The starting design was a 119-residue nanobody (VHH), modelled against a patch made mostly of loops on a type 1 periplasmic binding fold superfamily protein from Flavobacteriaceae. Every structure and outcome here reflects a computed view of the interface, not a laboratory measurement.

Target, possibly one domain of the protein: MKTFKKASILLLLAITFTLTSCENDDPIAVNEEEVITTITATLVPVGGGNTITLQSRDLDGDGPNAPVITVSGPFSVNKTYNGSLVLLNETESPAENINEEIEEEDDEHQFFFQLSNNIATVTYADADGNGNPVGLKFNLTTSTTLGSSNLTITLRHEPNKLAAGVSSGSITNAGGETDIQVVFPISVQ

Starting nanobody: EVQLVESGGGLVQPGRSLTLSCAASGFTFSSKAMGWYRQAPGKQRELVAAIDKRYTYYADSVKGRFTISRDNAKNSIYLQMNSLRPEDTALYYCARWNYAVAGGPQNVWGQGTQVTVSS

Computed backbone of the complex, before any changes:
């Protein structure tokens, strides 16, 4: 009897308990759904050459429209690119820069970079307050292998950075919840 | 000034227990990952257990025998070591977790506390 109405109240209380659990840190957490409409990767070649820009822009969020994916051009062989990510909520005016929240809670966020083919390697170039990676800054290095690959960029919230492989970039044991995942078709020529 | 002070080591017989303590000062403790490391003679220093604000980690060699915990009110972490074996003999260090490549928080070690497990 109490169970159905308590279950509805418990569902609301479970949501409240989640917010209360998050309260251990602190403030905001209230209804702060992280809306990320736009992720832009900018990759600047070391030693000169064309900057590569990858962007996913999806202004309706989880709506029926697919994101608009742009890739400015192919990567060159035998190059290292200094990469950086910018995440925006463009439903706000002016657009909200989500990087700031990621940086403030850097130990609760990690990006993972997965390539469907081994045409490049990605390494981290930043650290959280505990010295584990975040992924707002990274390096992409190509070799002599030509071809195409999907580059999947996944942002995890509250990953277990102590778990095997996670601080080295493996998503397998990361856990946590996905804030955004985007796929870019890239190539090395 | 960041300081880490370990205590609780000693000579014990196999099968016995010890609790190590590490008192920290000079930084905001509650948000930081901490670890216990050990170094046996002639070996490299190895991570034994770690704790952050949400998760714990244990090396396979100590899972089920050792327990890491933290007390943020006392700025301390602990290592409860049960069922000690001779291969647990080492100098045990407390430290902040550090991913060396990333250039994170300074790599600060305590002085260490010796644990010797022998008949």
């Amino acid at each position: 009897m109490k169970t159905f109405k308590k279950a509805s109240i418990l569902l609301l209380l479970a949501i409240t308990f989640t917010l209360t659990s998050c309260e251990n840190d602190d403030p905001i957490a209230v209804n702060e759904e992280e809306v990320i409409t736009t992720i832009t990767a900018t990759l600047v070649p070391v030693g000169g050459g064309n900057t590569i820009t990858l962007q996913s822009r999806d202004l309706d969020g989880d709506g029926p429209n697919a994101p608009v994916i742009t890739v400015s051009g192919p990567f060159s062989v035998n190059k290292t690119y200094n990469g950086s990510l910018v995440l925006l909520n463009e439903t706000e005016s002016p657009a909200e820069n989500i990087n700031e929240e990621i940086e403030e809670e850097d130990d609760e966020h990690q990006f993972f970079f997965q390539l469907s083919n081994n045409i490049a390697t990605v390494t981290y170039a930043d650290a959280d307050g505990n010295g584990n990676p975040v992924g707002l800054k990274f390096n992409l290095t190509t070799s002599t292998t030509l071809g195409s690959s999907n580059l999947t960029i996944t942002l995890r919230h509250e990953p277990n950075k102590l778990a095997a492989g996670v601080s080295s970039g493996s998503i397998t044991n990361a856990g946590g919840e996905t804030d955004i995942q985007v796929v870019f078709p890239i190539s090395v020529q | 000034e960041v300081q880490l002070v370990e205590s609780g080591g000693g000579l014990v017989q196999p099968g016995r227990s010890l609790t190590l303590s590490c008192a920290a000062s000079g930084f905001t403790f509650s948000s930081k990952a901490m670890g216990w490391y050990r170094q046996a003679p002639g070996k490299q220093r190895e991570l034994v257990a770690a704790i952050d604000k949400r998760y714990t980690y244990y090396a396979d060699s100590v899972k089920g025998r050792f327990t890491i915990s933290r007390d943020n009110a006392k700025n301390s972490i602990y290592l409860q070591m049960n069922s000690l074996r001779p291969e647990d003999t080492a100098l045990y260090y407390c430290a902040r977790w550090n991913y060396a490549v990333a250039g994170g928080p300074q790599n600060v070690w305590g002085q260490g506390t010796q644990v010797t497990v022998s008949s």

Numbering runs sequentially along each chain, not by an antibody scheme. The binder's second binding loop, CDR2, supplied much of the interface. Its Lys53 and Arg54 formed salt bridges with the target's acidic Asp107, Glu108 and Glu158, its Tyr55 lay along target residues 158 to 160, and its Ala50, Asp52 and Tyr57 gathered around target Leu162. In CDR1, Ala33 met target Asn130. In CDR3, Trp97 reached target Asn130, Asn132 and Leu162, while Tyr99 rested on target Ser167.

## Round 1: Y55H

When Y55H was put into the binder, predicted affinity fell sharply. Tyr55 had hydrogen-bonded to the backbone of target Glu158 and leaned against Pro159 and Asn160, whereas the mutant could not be placed reliably. Histidine is shorter and probably could not span the distance covered by the tyrosine hydroxyl. The starting design remained the parent, the design on which new mutations were made.

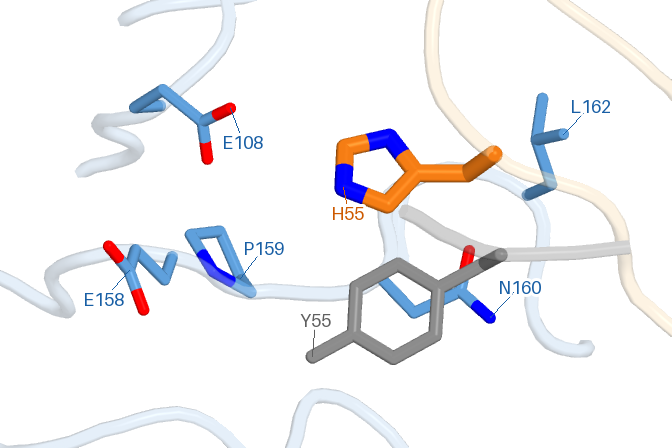
Y55H near target Glu158, Pro159 and Asn160, with the old side chain in gray, the new one in orange and target residues in blue. Only one of the repeated predictions is pictured each time, with dashes for its possible hydrogen bonds; only those that persist from model to model count as bonds in the text.

## Round 2: Y99L

Y99L probably improved binding, according to the prediction. In CDR3, Tyr99 had rested only on target Ser167, a helical residue; leucine kept that contact and also reached Asn132. A smaller, branched side chain may have fitted between them more easily than a long aromatic one. This variant became the parent.

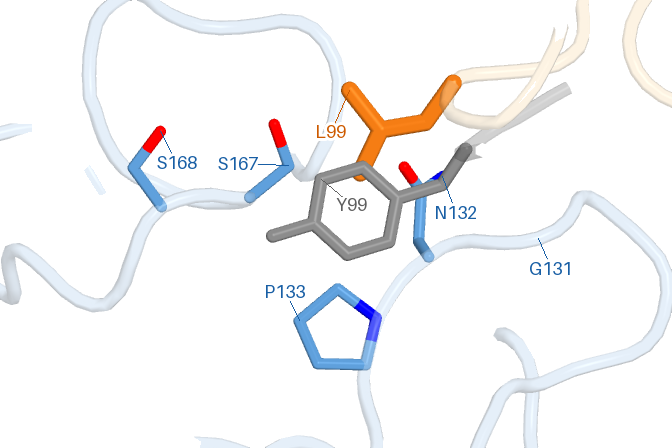
Y99L beside target Gly131, Asn132 and Ser167.

## Round 3: Y55H and V101P

For the Y55H and V101P variant, modelled affinity declined steeply against the new parent. Tyr55 had bonded to the target backbone, while Val101 in CDR3 had no lasting contact, and the mutant found no dependable pose. Proline can restrict a loop, but the histidine, already costly in round 1, was the likelier cause. Neither mutation was kept.

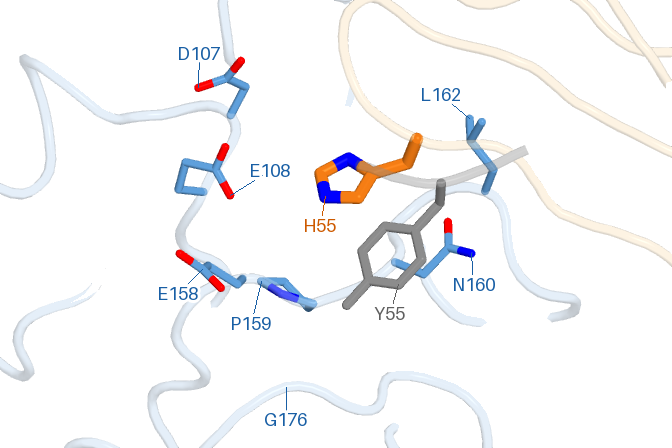
Y55H with target Glu158, Pro159, Asn160 and Leu162.

## Round 4: Y55H

With Y55H alone put into the Leu99 parent, expected affinity again fell a long way. The tyrosine's contacts along target Glu158 to Asn160 gave way to an uncertain placement. Leu99 therefore did not compensate for histidine, and V101P was not needed to explain the previous loss. The parent kept Tyr55.

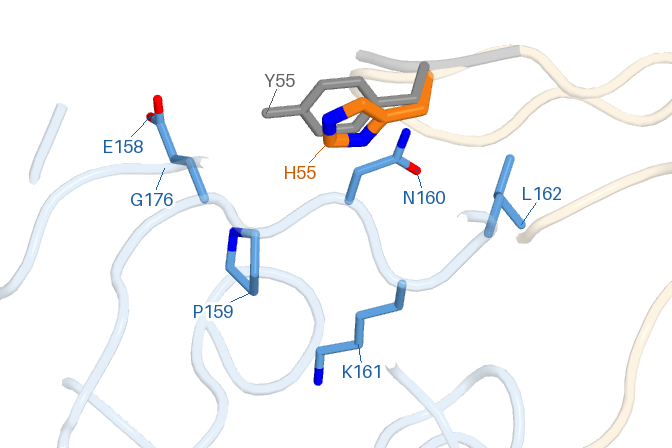
Y55H laid onto the parent's pose, near target Glu158, Pro159 and Asn160.

## Round 5: W97T

W97T was predicted to make little difference to binding. The parent's Trp97 in CDR3 lay against target Asn132 and Leu162, whereas threonine only grazed Asn130. Meanwhile, binder Leu99 left target Ser167 and settled against Leu162, which may have replaced some of the nonpolar contact lost with the large ring. With no clear gain, the parent stayed unchanged.

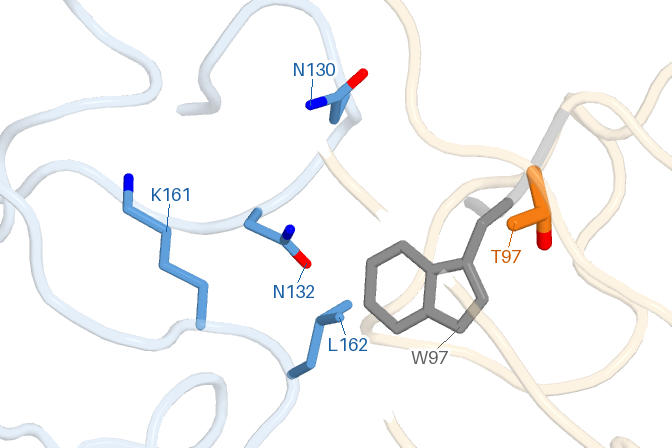
W97T among target Asn130, Asn132 and Leu162.

## Round 6: F29I and D52N

For the F29I and D52N variant, computed affinity declined greatly. Phe29 in CDR1 had made no consistent target contact, Asp52 in CDR2 had sat against target Leu162, and the mutant's position was unresolved. Phenylalanine at this site often supports CDR1 from within, and aspartate can organize a turn, so either change might have disturbed a loop. The contacts did not explain the loss, and both were dropped.

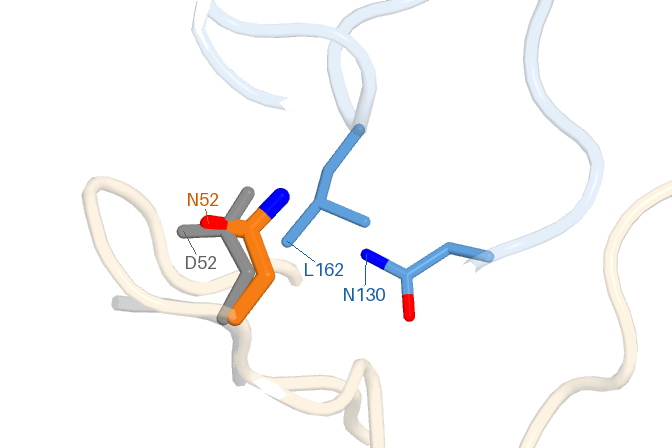
D52N overlaid on the parent's pose, with target Asn130 and Leu162.

## Round 7: Y55H and W97V

When Y55H and W97V went in together, predicted affinity fell. His55 still touched target Asn160 but lost Pro159 and the hydrogen bond to Glu158, supporting the idea that histidine was too short. Val97 only brushed target Asn130. Elsewhere, binder Arg54 gained packing against target Glu108, and binder Leu99 lost target Ser167. The decline was milder than with Y55H alone, for reasons the contacts left unclear, and the pair was discarded.

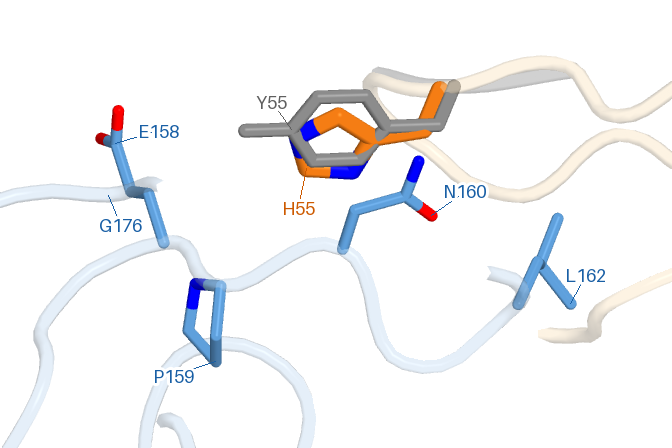
Y55H alongside target Glu158, Pro159, Asn160 and Gly176.

## Round 8: K32L

K32L was expected to impair binding severely. Lys32 in CDR1 had only skimmed target Gly129 and Asn130, yet the leucine variant had no convincing pose. Such light contact did not explain the size of the loss. With several target aspartates nearby, the lysine's positive charge may have helped from a distance. Lys32 stayed.

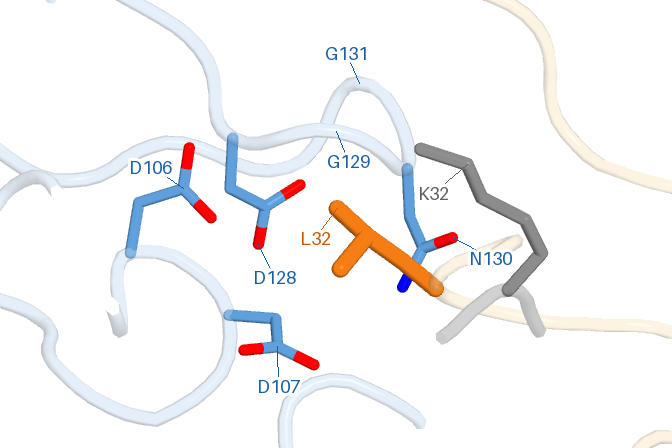
K32L laid onto the parent's pose, near target Asp107, Asp128, Gly129 and Asn130.

## Round 9: K32Y

For the K32Y variant, modelled affinity also declined sharply. Lysine's light touch on target Gly129 and Asn130 was again replaced by an unreliable placement. Tyrosine can donate a hydrogen bond, but it is bulky and uncharged. Together, the two substitutions suggested that this site preferred a flexible, positive side chain, which the parent retained.

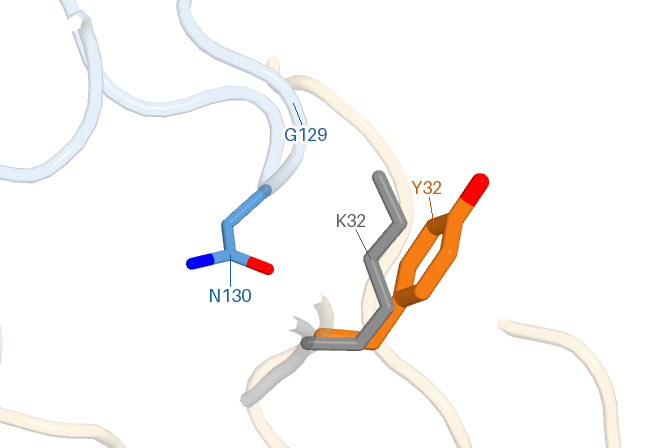
K32Y superimposed on the parent's pose, beside target Gly129 and Asn130.

## Round 10: N98D

Putting N98D into the binder lowered its expected affinity greatly. Asn98 in CDR3 had made glancing contact with target Asn130 and Gly131, and the mutant could not be positioned with confidence. Aspartate has nearly the same shape but trades a hydrogen-bond donor for a negative charge, plausibly a poor exchange against an acidic target. It was not carried forward.

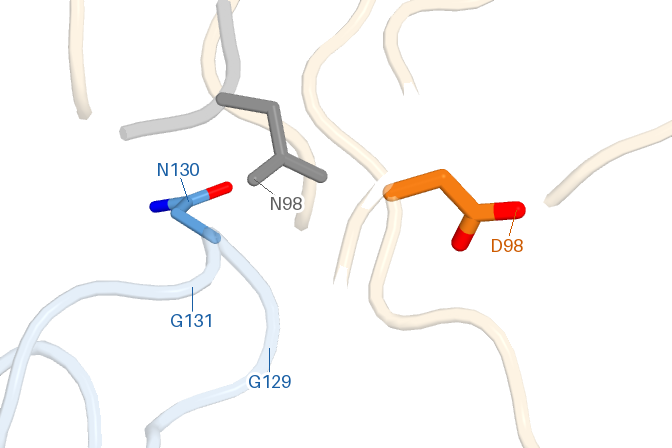
N98D laid onto the parent's pose, with target Gly129, Asn130 and Gly131.

## Round 11: A50D and K53D

A50D with K53D was predicted to impair binding heavily. In the parent's CDR2, Ala50 lightly touched target Leu162, and Lys53 formed salt bridges with target Asp107 and Glu108. No trustworthy pose emerged for the mutant. In the old arrangement, one new carboxylate would have faced a hydrophobic side chain and the other an acidic pair, so either could have hurt. Both were set aside.

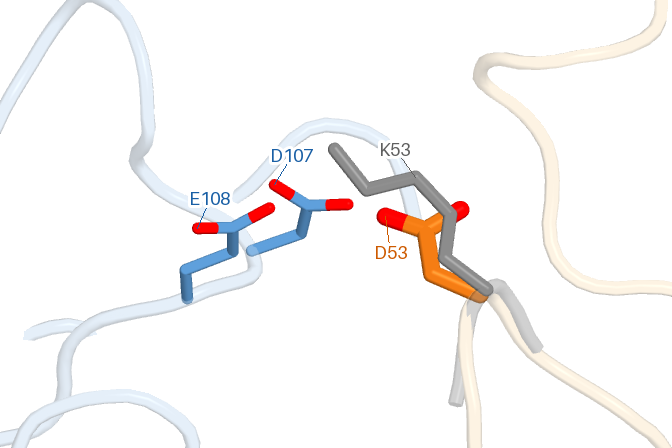
K53D overlaid on the parent's pose, near target Asp107 and Glu108.

## Round 12: K53H

For the K53H variant, computed affinity declined steeply. Lysine's salt bridges to target Asp107 and Glu108 gave way to an ill-defined interface, this time with no second mutation involved. Histidine is shorter and mostly uncharged at neutral pH, so it probably offered neither the reach nor the charge to pair with those acids. The parent kept Lys53.

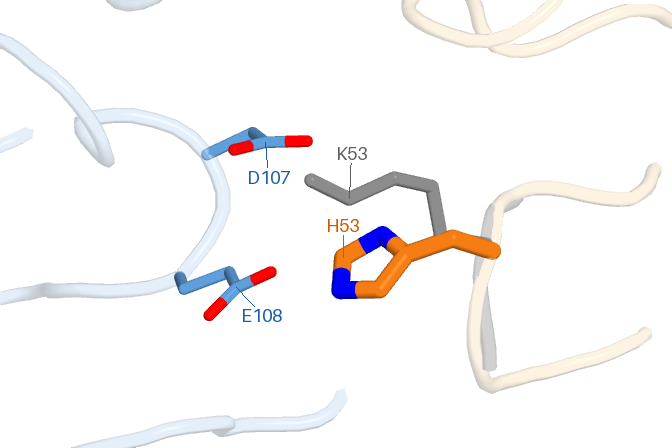
K53H laid onto the parent's pose, beside target Asp107 and Glu108.

## Round 13: Y55F and L99Y

When Y55F and L99Y were introduced, predicted affinity fell far below the parent's. Phenylalanine kept the ring of Tyr55 but lacked the hydroxyl for bonding to the backbone of target Glu158. L99Y reversed round 2, removing the leucine that touched target Asn132 and Ser167. The mutant's placement was doubtful, and both changes may have contributed. Neither was adopted.

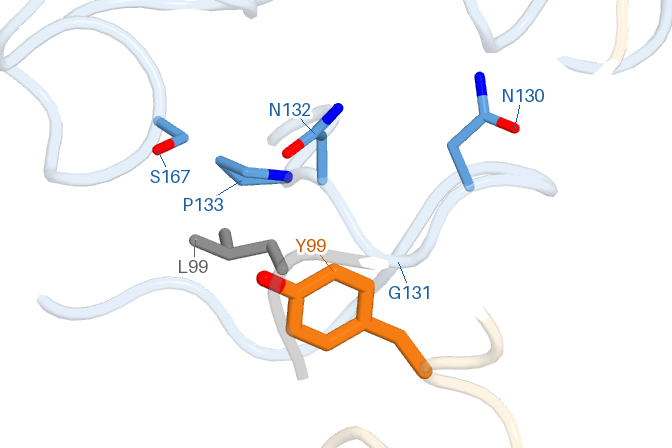
L99Y superimposed on the parent's pose, with target Gly131, Asn132 and Ser167.

## Round 14: S31V and Y57R

S31V with Y57R greatly weakened modelled binding. Ser31 in CDR1 had grazed target Asp107 and Asn130, while Tyr57 in CDR2 had pressed against target Leu162. The variant had no settled pose. A charged arginine was plausibly a poorer partner for leucine than an aromatic ring, although its effect could not be separated from the valine's. The parent was unchanged.

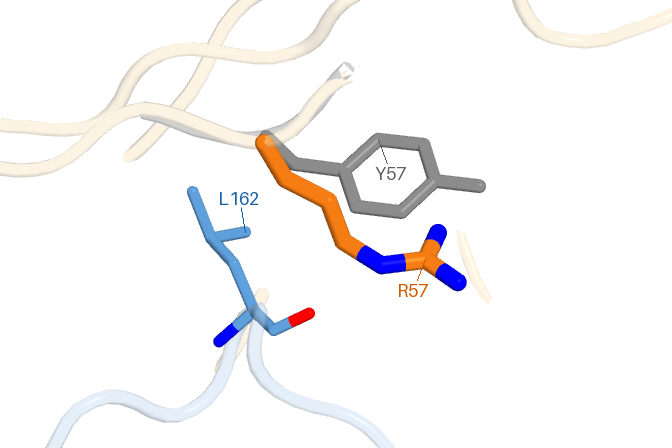
Y57R laid onto the parent's pose, next to target Leu162.

## Round 15: S31G and Y55A

For the S31G and Y55A variant, expected affinity declined sharply. Alanine removed both the ring that met target Pro159 and Asn160 and the hydroxyl that reached Glu158, and no reliable pose remained. Glycine replaced a serine that only skirted target Asp107 and Asn130, but it may have loosened CDR1. The result fitted the earlier Tyr55 losses without isolating either mutation, and both were dropped.

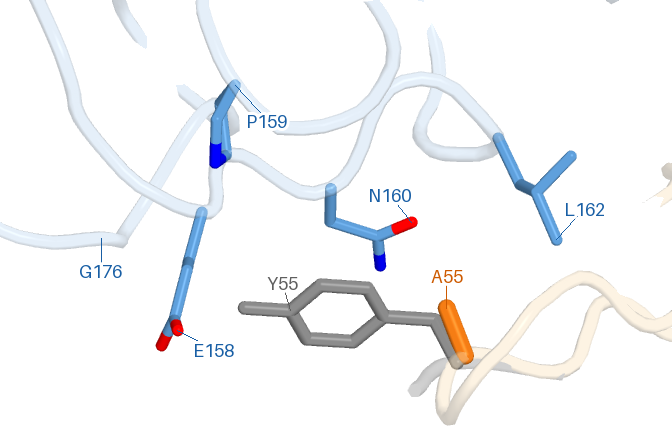
Y55A overlaid on the parent's pose, with target Glu158, Pro159 and Asn160.

## Round 16: A33L

With A33L in the binder, computed affinity fell steeply. Ala33 in CDR1 had nestled against target Asn130 and hydrogen-bonded to it through its own backbone, whereas the mutant's contacts were uncertain. Leucine has the same backbone groups, so its extra bulk probably prevented the close approach that this bond required. Ala33 was retained.

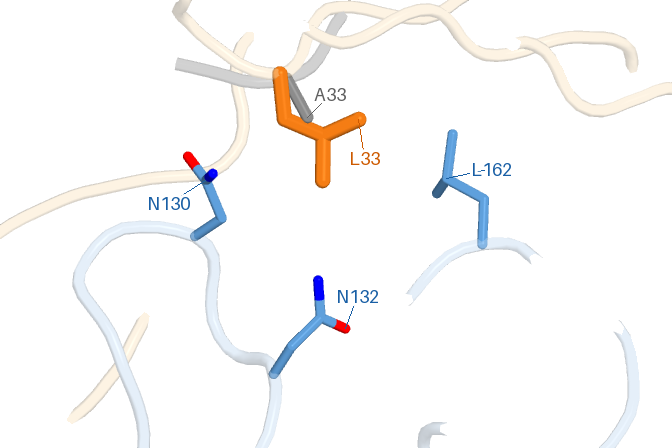
A33L near target Asn130, Asn132 and Leu162.

## Round 17: S31Q and L99P

S31Q with L99P was predicted to improve binding greatly. Gln31 only brushed target Asp107 and Asn130, as serine had. Pro99 kept leucine's contacts with target Asn132 and Ser167 and added Gly131. Its compact ring may have fitted the target loop more closely while stiffening CDR3, but neither mutation was tried alone, so the gain belonged to the pair. Both were kept.

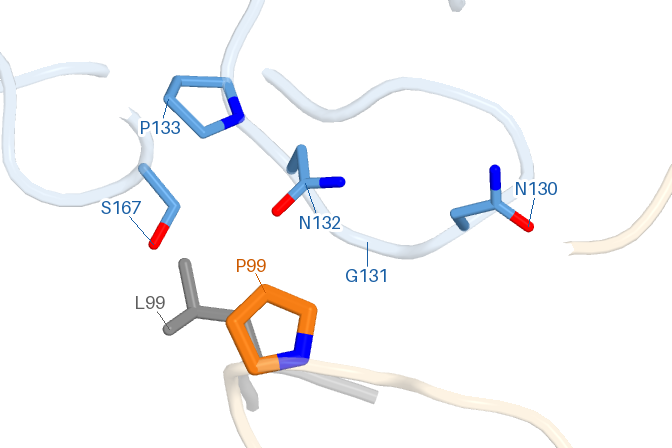
L99P beside target Gly131, Asn132 and Ser167.

## The resulting design and the target's preferences

The best design came from round 17 and differed from the start by S31Q and Y99P. Its predicted binding was far better than the starting design's, although confidence in the modelled interface was only moderate.

Final nanobody: EVQLVESGGGLVQPGRSLTLSCAASGFTFSQKAMGWYRQAPGKQRELVAAIDKRYTYYADSVKGRFTISRDNAKNSIYLQMNSLRPEDTALYYCARWNPAVAGGPQNVWGQGTQVTVSS

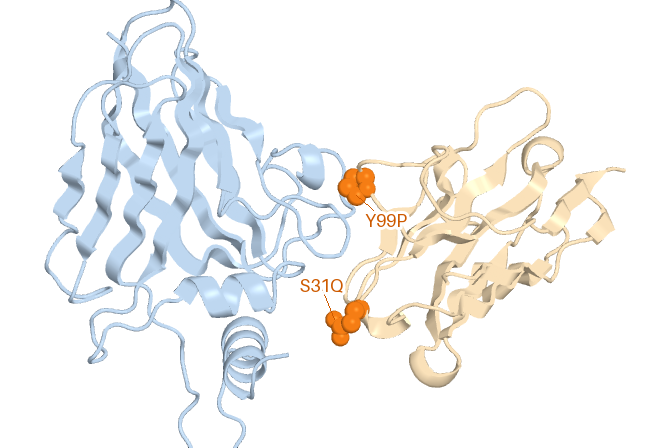
The whole final complex, with the target in pale blue, the binder in pale orange and the side chains that differ from the start as orange spheres.

The predictions favored a binder with long, positive side chains facing the target's acids: Lys53 toward Asp107 and Glu108, and Arg54, which was never varied, toward Glu108 and Glu158. They also favored binder Lys32, which in the final design hydrogen-bonded to the backbone of target Gly129. Position 55 did best as tyrosine, offering a ring to target Pro159 and Asn160 and a hydroxyl to the Glu158 backbone.

Along target Asn130 to Asn132, compact binder residues were preferred: alanine at 33, and at 99 leucine over tyrosine or, better still, proline together with Gln31. Target Leu162 stayed surrounded by binder Ala50, Asp52, Tyr57 and Trp97, although threonine served about as well at 97.

The predictions argued against removing the positive charge at binder positions 32 or 53, replacing Tyr55, adding bulk at 33 or placing an acid at 98. New charges at 50 and 57, beside target Leu162, also looked unfavorable, though that evidence came only from paired mutations.